# Tuning a minibinder against ribosome-binding factor A

The target is bacterial ribosome-binding factor A.

Target sequence: MSEPSSVILNKRIKFALLKPVTKEEFIEKIVEFINGIANFLSDNGCEKIGHINFIATTDGEDYLQINITECDESPKVKDLLRKKFSKINAILNVIEFGVKKEYIDNKINEEIENIKAYFNLDNKT

Starting binder: SFYAIMKALSESERREFIERLPDRLRRMGLTSPEEVIQAIKDVLKEAFPDQPEIQRRVDEVFQ

Here is the predicted structure of the unmutated complex.
Amino acid sequence: MSEPSSVILNKRIKFALLKPVTKEEFIEKIVEFINGIANFLSDNGCEKIGHINFIATTDGEDYLQINITECDESPKVKDLLRKKFSKINAILNVIEFGVKKEYIDNKINEEIENIKAYFNLDNKT
Amino acid sequence: SFYAIMKALSESERREFIERLPDRLRRMGLTSPEEVIQAIKDVLKEAFPDQPEIQRRVDEVFQ
């Protein structure tokens, strides 16, 4: 009887914010993004020990870190961002057991595209 | 396997790992899954220095 395979994914995400956003709006959208990934894992048979880590940095010492350590847990947010920013580099790390790598990779890429489209729209409404 | 290590940790031990790993990954500026694996190994060894069973399993599972 075999153990579930470990899946470890690492993604780099650049956010080019076409106009300044409040850090509260940015954090809200990132939390929605992270919860979407966590809910997908939970819905698709993720074993208990999933870990999702999102790290966003600007210049200098500013950062945002969001962690989920179990699939049904609320995200823990550490916000040291300044109030105004226009460019953020982010890293997403996903460690999970029980969902095939292809399935979670496709879901993550879809969520990345959606959140980049949200922030990368020029101001044409 | 890495799953077996994680399952063997107590709740408090898992919390210690979980609290250390994100800061380690932030400082490393990771670009690859291999670097994430190395960070996991390093954090497990640093978090549990007085637990030779964990030390041995990490070396065995990850080489």

Every structure and effect described here comes from a computer model's view of the interface, not from measurement.

## 1. Positions 4, 21 and 30

The first mutant changes A to L at position 4, L to Q at 21 and L to F at 30. In the starting binder, our first parent, A4 grazes target E3, L21 grazes target H51 and I95, and loop residue L30 makes a backbone hydrogen bond with target R12.

Together, the mutations badly hurt predicted binding and are dropped. The model cannot place the mutant reliably, so there are no contacts to say which is responsible.

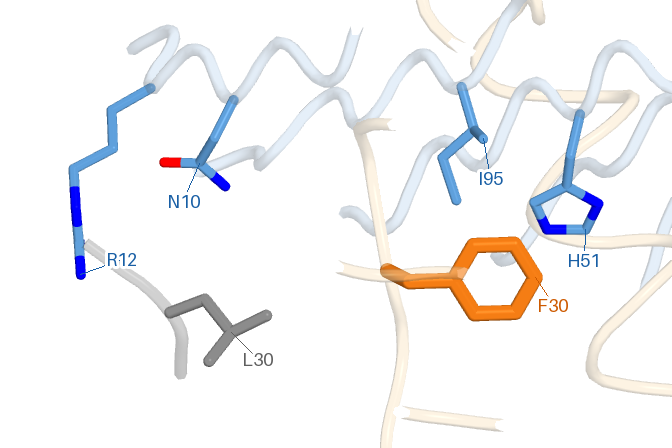
L to F at position 30, laid onto the parent's pose, with the old side chain gray, the new one orange and target N10, R12, H51 and I95 blue. Throughout, dashed lines are the polar contacts of just the one model drawn; the discussion ignores those that don't recur across predictions.

## 2. Position 18

Next is I to Y at position 18, in helix 2, where isoleucine rests against target H51 and T69. The computed verdict: strongly stabilizing for binding.

Tyrosine keeps both partners, adds packing against target I49 and hydrogen-bonds to that residue's backbone. Binder F2, Y3 and P22 gain contacts too. A broad ring with a polar tip probably suits this patch because it can cover the surface and reach the backbone. This mutant becomes the parent.

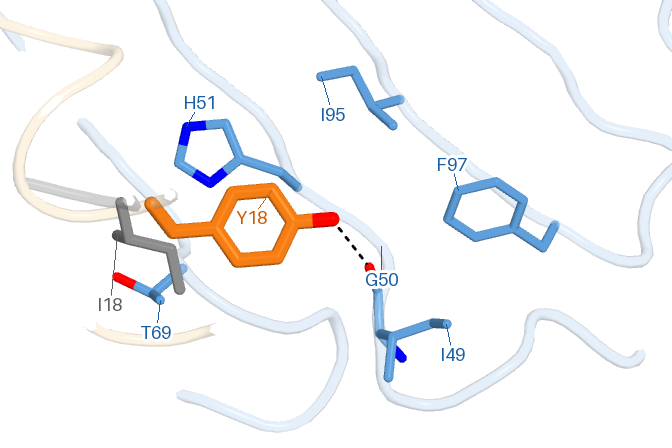
I to Y at position 18, with target I49, G50, H51 and T69.

## 3. Positions 1, 6 and 23

This mutant combines S to E at position 1, M to G at 6 and D to E at 23. The parent's S1 hydrogen-bonds to target E3, M6 leans on target F97, and D23 brushes target Q65.

Per the model, the trio probably lowers affinity sharply, and the parent stays. No dependable bound structure emerges. Glycine could loosen helix 1, and glutamate at position 1 could repel target E3, but neither effect is isolated.

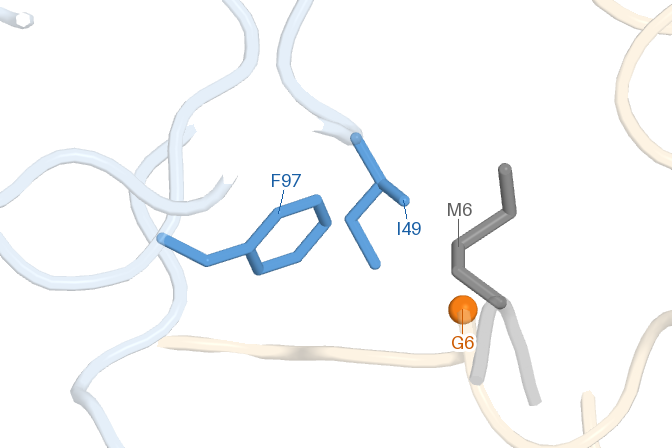
M to G at position 6, overlaid on the parent's pose beside target I49 and F97.

## 4. Positions 2 and 14

Here F to N at position 2 accompanies R to F at 14. Binder F2 nestles among target S6, I8, I95 and F97, while R14 touches target I49 and forms a salt bridge with target E70.

As far as predicted binding goes, the pair is highly detrimental and is discarded. The binder's placement becomes uncertain. Polar asparagine plausibly fits poorly in a largely greasy patch, though this mutant cannot separate the two mutations.

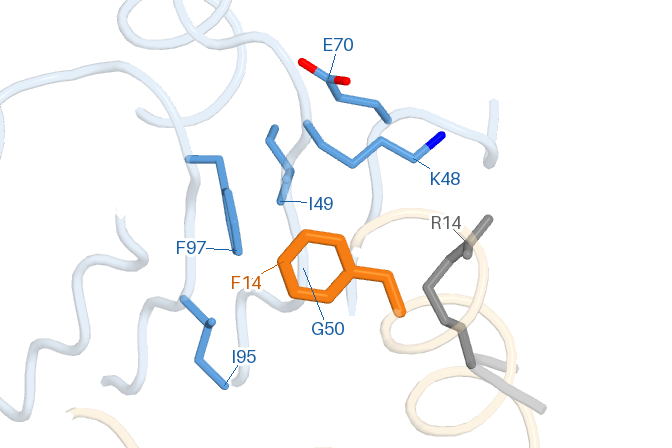
R to F at position 14, near target K48, I49, G50 and E70.

## 5. Position 14

R to P at position 14 replaces the same arginine, the partner of target I49 and E70. When binding is modelled, the mutation hurts it severely, so the parent is kept.

No convincing complex is predicted. Proline lacks the backbone NH that helices use for hydrogen bonding, so it may distort helix 2.

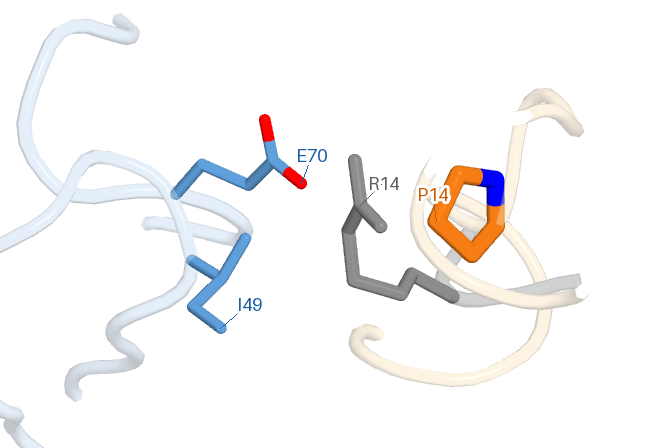
R to P at position 14, superimposed on the parent's pose with target I49 and E70.

## 6. Position 1

S to N at position 1 alters the binder's tip, which hydrogen-bonds to target E3. The predicted verdict is neutral for binding, and serine stays.

Asparagine makes the same bond, suggesting that either small polar residue serves. Binder Y18 loses its packing against target I49 at no evident cost.

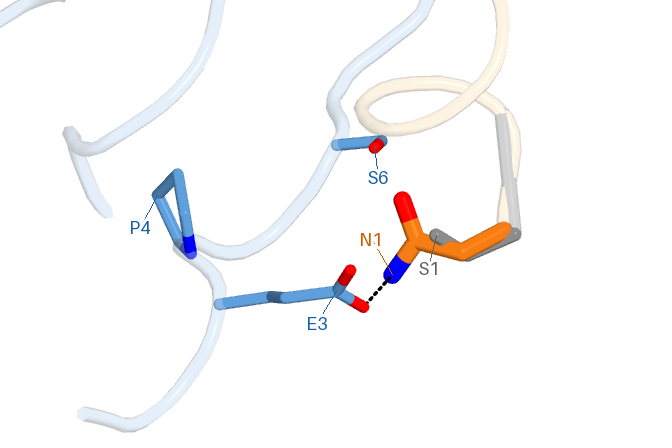
S to N at position 1, beside target E3, P4 and S6.

## 7. Position 25

L to Q at position 25 replaces a helix 2 leucine that only skims target N53, I55 and N93. According to the model, this probably does not alter affinity.

Glutamine hydrogen-bonds to target N53 and sits against N93. The new bond may simply repay the cost of taking a polar group out of water. The parent keeps leucine.

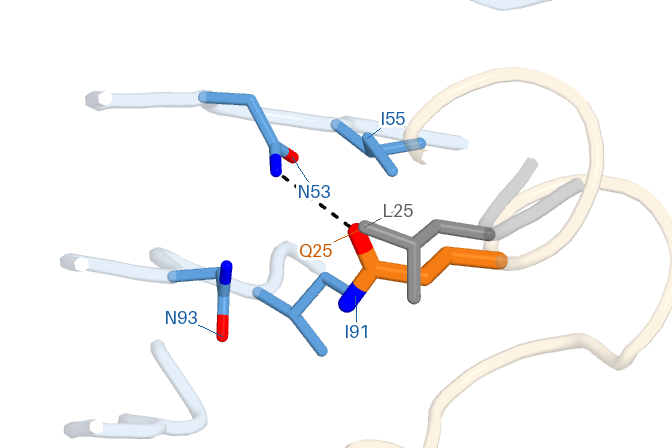
L to Q at position 25, with target N53, I55, I91 and N93.

## 8. Position 14

R to K at position 14 puts a different positive side chain beside target I49 and E70. For predicted binding, the swap is neutral and is not adopted.

Lysine preserves the salt bridge to target E70. Nearby, binder R15 loses its bridge to target E73, and binder Y18 switches its hydrogen bond from target I49 to E70. This area appears to tolerate some reshuffling.

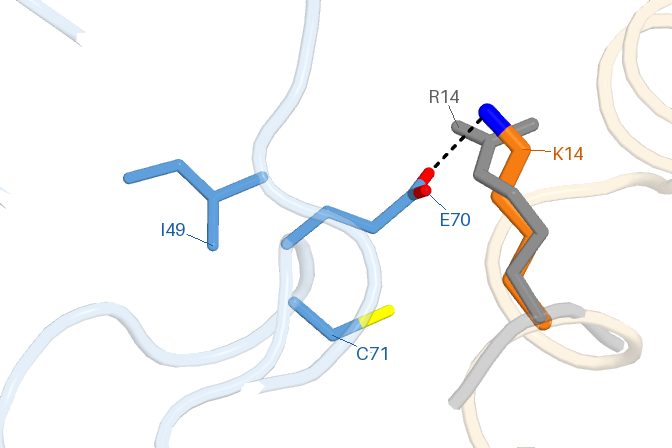
R to K at position 14, near target I49, E70 and C71.

## 9. Positions 14 and 23

This mutant pairs R to T at position 14 with D to Y at 23. The arginine contacts target I49 and E70, and the aspartate just reaches target Q65.

Modelled binding suffers greatly, and the parent stands. Without a trustworthy complex, contacts cannot explain the loss. Threonine's branched side chain may strain the helix, or tyrosine may crowd the interface.

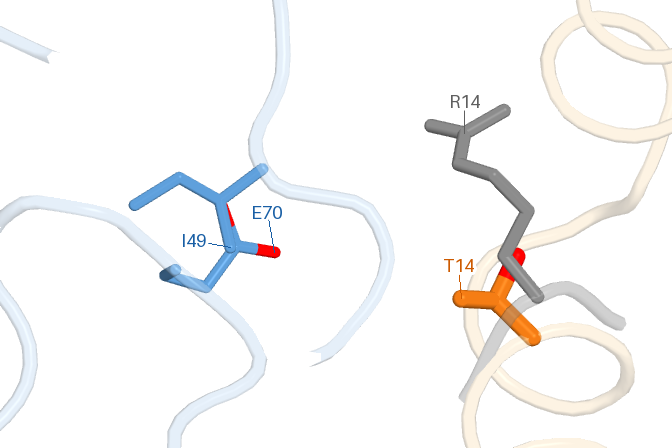
R to T at position 14, with target I49 and E70.

## 10. Positions 2, 26 and 31

The mutations are F to L at position 2, R to L at 26 and T to V at 31. Binder F2 covers target S6, I8, I95 and F97, R26 lies against target Y63, and T31 hydrogen-bonds to target N10 and R12. The computed verdict is neutral, so none is carried forward.

Binder L2 retains target I8 and F97, L26 retains target Y63, and V31 loses the hydrogen bonds. New packing elsewhere, from binder K7 and L30, may offset the losses.

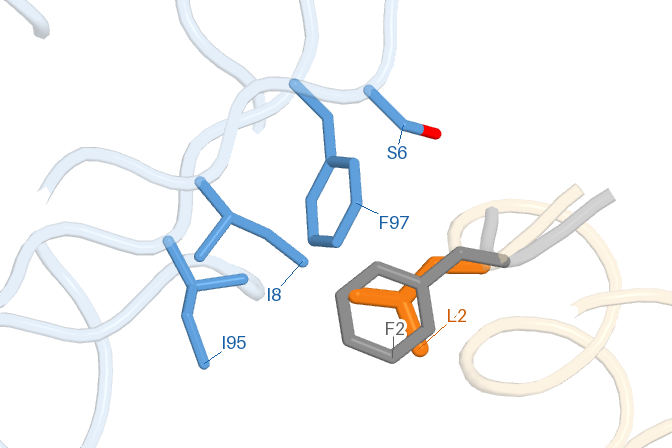
F to L at position 2, among target S6, I8, I95 and F97.

## 11. Positions 22 and 26

Now P to D at position 22 joins R to L at 26. Binder P22 touches target N67 and has a backbone hydrogen bond with target Q65, while R26 meets target Y63.

Per the model, the pair probably boosts affinity, and it becomes the parent. Aspartate keeps the backbone bond and adds hydrogen bonds to target H51, N53 and N67. Leucine lies across target Y63 and Q65. The new polar network is a plausible explanation, as is removing proline from a helix, but neither mutation is tested alone.

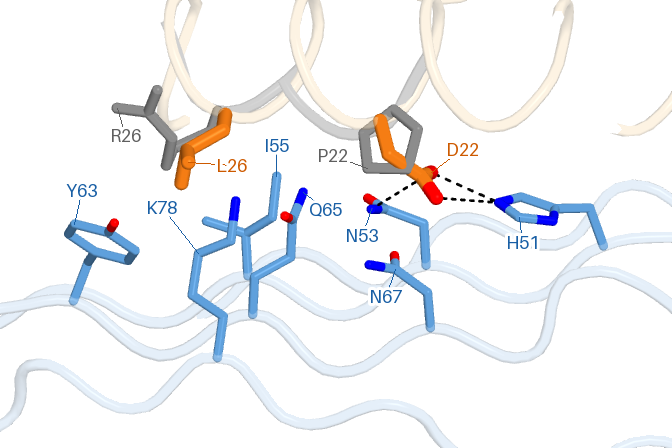
P to D at position 22 and R to L at 26, with target H51, N53, Y63, Q65 and N67.

## 12. Positions 3 and 18

This mutant changes Y to H at position 3 and Y to S at 18. Binder Y3 spans target E3, P4, E47, I49 and F97, and Y18 covers target I49, G50, H51 and T69.

In terms of expected binding, the pair is very detrimental, so both tyrosines stay. Histidine keeps much of the packing and hydrogen-bonds to target E47, but serine reaches only target T69. Losing the ring at 18 is the likelier cause, though both mutations may contribute.

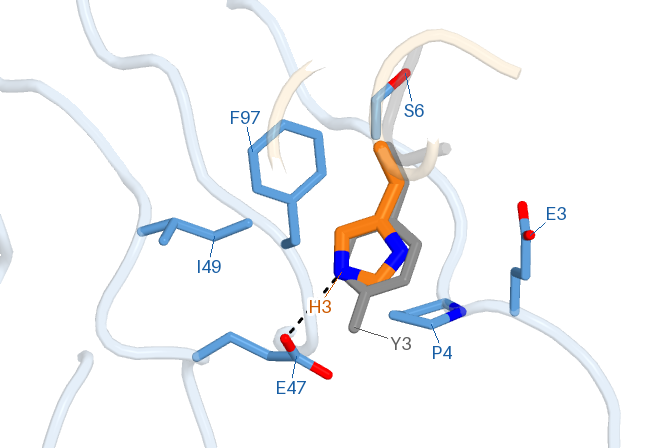
Y to H at position 3, with target P4, E47, I49 and F97.

## 13. Positions 7, 26 and 31

Here the mutations are K to M at position 7, L to V at 26 and T to L at 31. Binder K7 grazes target E47 and I49, L26 contacts target Y63 and Q65, and T31 bonds to target N10 and R12.

The combination neither helps nor hurts predicted binding and is set aside. Methionine meets target I49, valine meets target I55 and Y63, and leucine makes backbone hydrogen bonds with target N10 and R12. Packing lost by binder Y18 and V36 may cancel any gains.

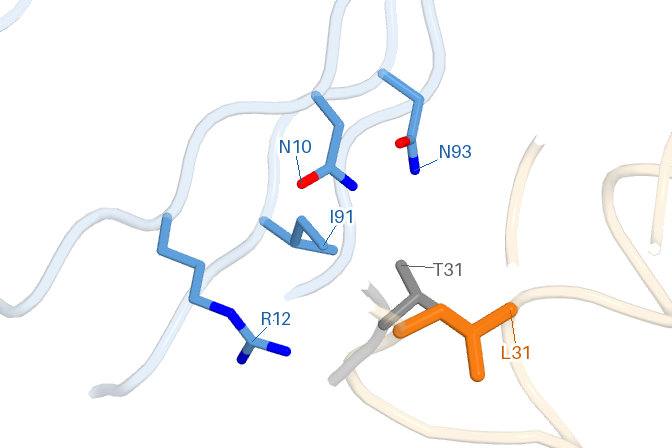
T to L at position 31, near target N10, R12, I91 and N93.

## 14. Position 32

S to G at position 32 trims a loop residue that hardly reaches target N10 and R12. The model's verdict: neutral for binding, leaving the parent unchanged.

Glycine is just as peripheral. Binder T31 loses its hydrogen bond to target N10, which suggests that bond is dispensable.

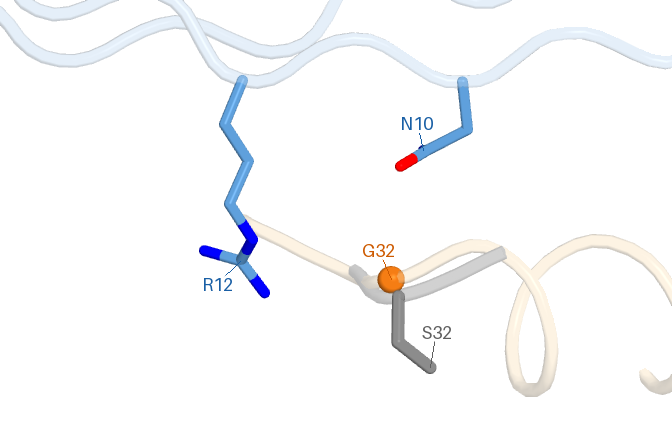
S to G at position 32, beside target N10 and R12.

## 15. Position 14

R to F at position 14 returns on its own, replacing the arginine that contacts target I49 and E70. By the model's estimate, it probably leaves affinity unchanged, and arginine stays.

Phenylalanine gives up the salt bridge and settles against target T69, so the charge appears optional. This points to asparagine at position 2 as the problem in mutant 4, although the parents differ.

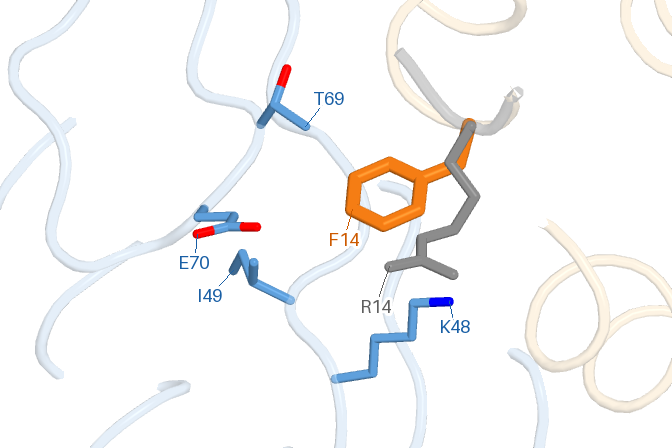
R to F at position 14, with target K48, I49, T69 and E70.

## 16. Position 26

L to V at position 26 shortens the side chain lying on target Y63 and Q65. As far as computed binding goes, it is neutral, and leucine is retained.

Valine keeps target Y63 and trades Q65 for I55. Every residue tried here touches Y63, so the site seems undemanding about shape.

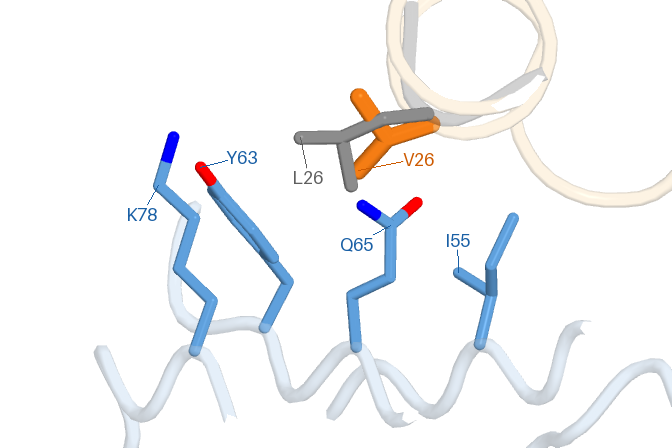
L to V at position 26, with target I55, Y63 and Q65.

## 17. Positions 31, 32 and 33

This mutant changes T to V at position 31, S to G at 32 and P to E at 33. Binder T31 bonds to target N10 and R12, S32 skims both, and P33, at the start of helix 3, rests on N10.

The set helps predicted binding and is kept. Valine and glutamate each make a backbone hydrogen bond with target N10, glutamate forms a salt bridge with target K101, and binder L30 gains packing against target I55 and T57. Glycine alone is neutral, so the new charge pair or a resettled loop may explain the gain, but no single mutation can take the credit.

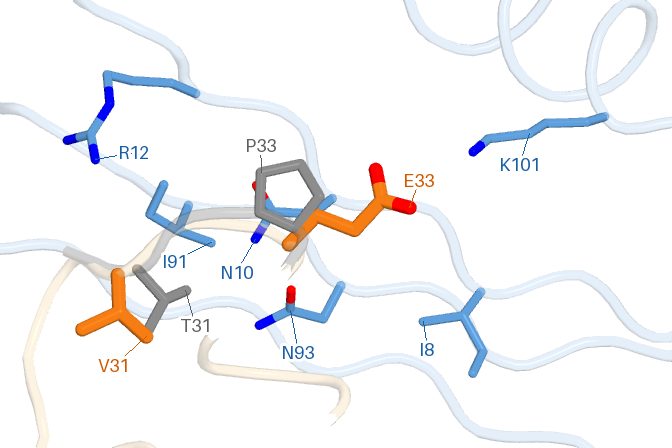
T to V at position 31 and P to E at 33, with target N10, R12, I91 and K101.

## What this target wants

Mutant 17 is the best design overall, with predicted binding far better than the start. It carries Y18, D22, L26, V31, G32 and E33.

Final binder: SFYAIMKALSESERREFYERLDDRLLRMGLVGEEEVIQAIKDVLKEAFPDQPEIQRRVDEVFQ

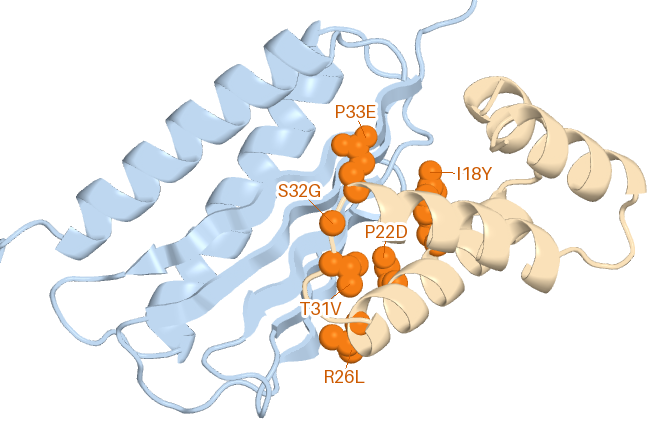
The whole final complex, with the target pale blue, the binder pale orange and side chains that differ from the start as orange spheres.

The predictions most clearly favor tyrosine at binder position 18, covering target H51 and T69 and bonding to the backbone of target I49. They also favor hydrophobic cover for target I8, I95 and F97, supplied by binder F2, Y3, M6, I37 and I40. On evidence from combined mutations, they favor aspartate at 22 facing target H51, N53 and N67, and glutamate at 33 near target K101, following a loop that makes backbone bonds with target N10 and R12.

Binder positions 14, 25, 26, 31 and 32 each accept more than one side chain, and extra contacts there need not improve predicted binding. The predictions argue against proline at 14 and, less directly, against a polar residue at 2, glycine at 6 or a small side chain at 18.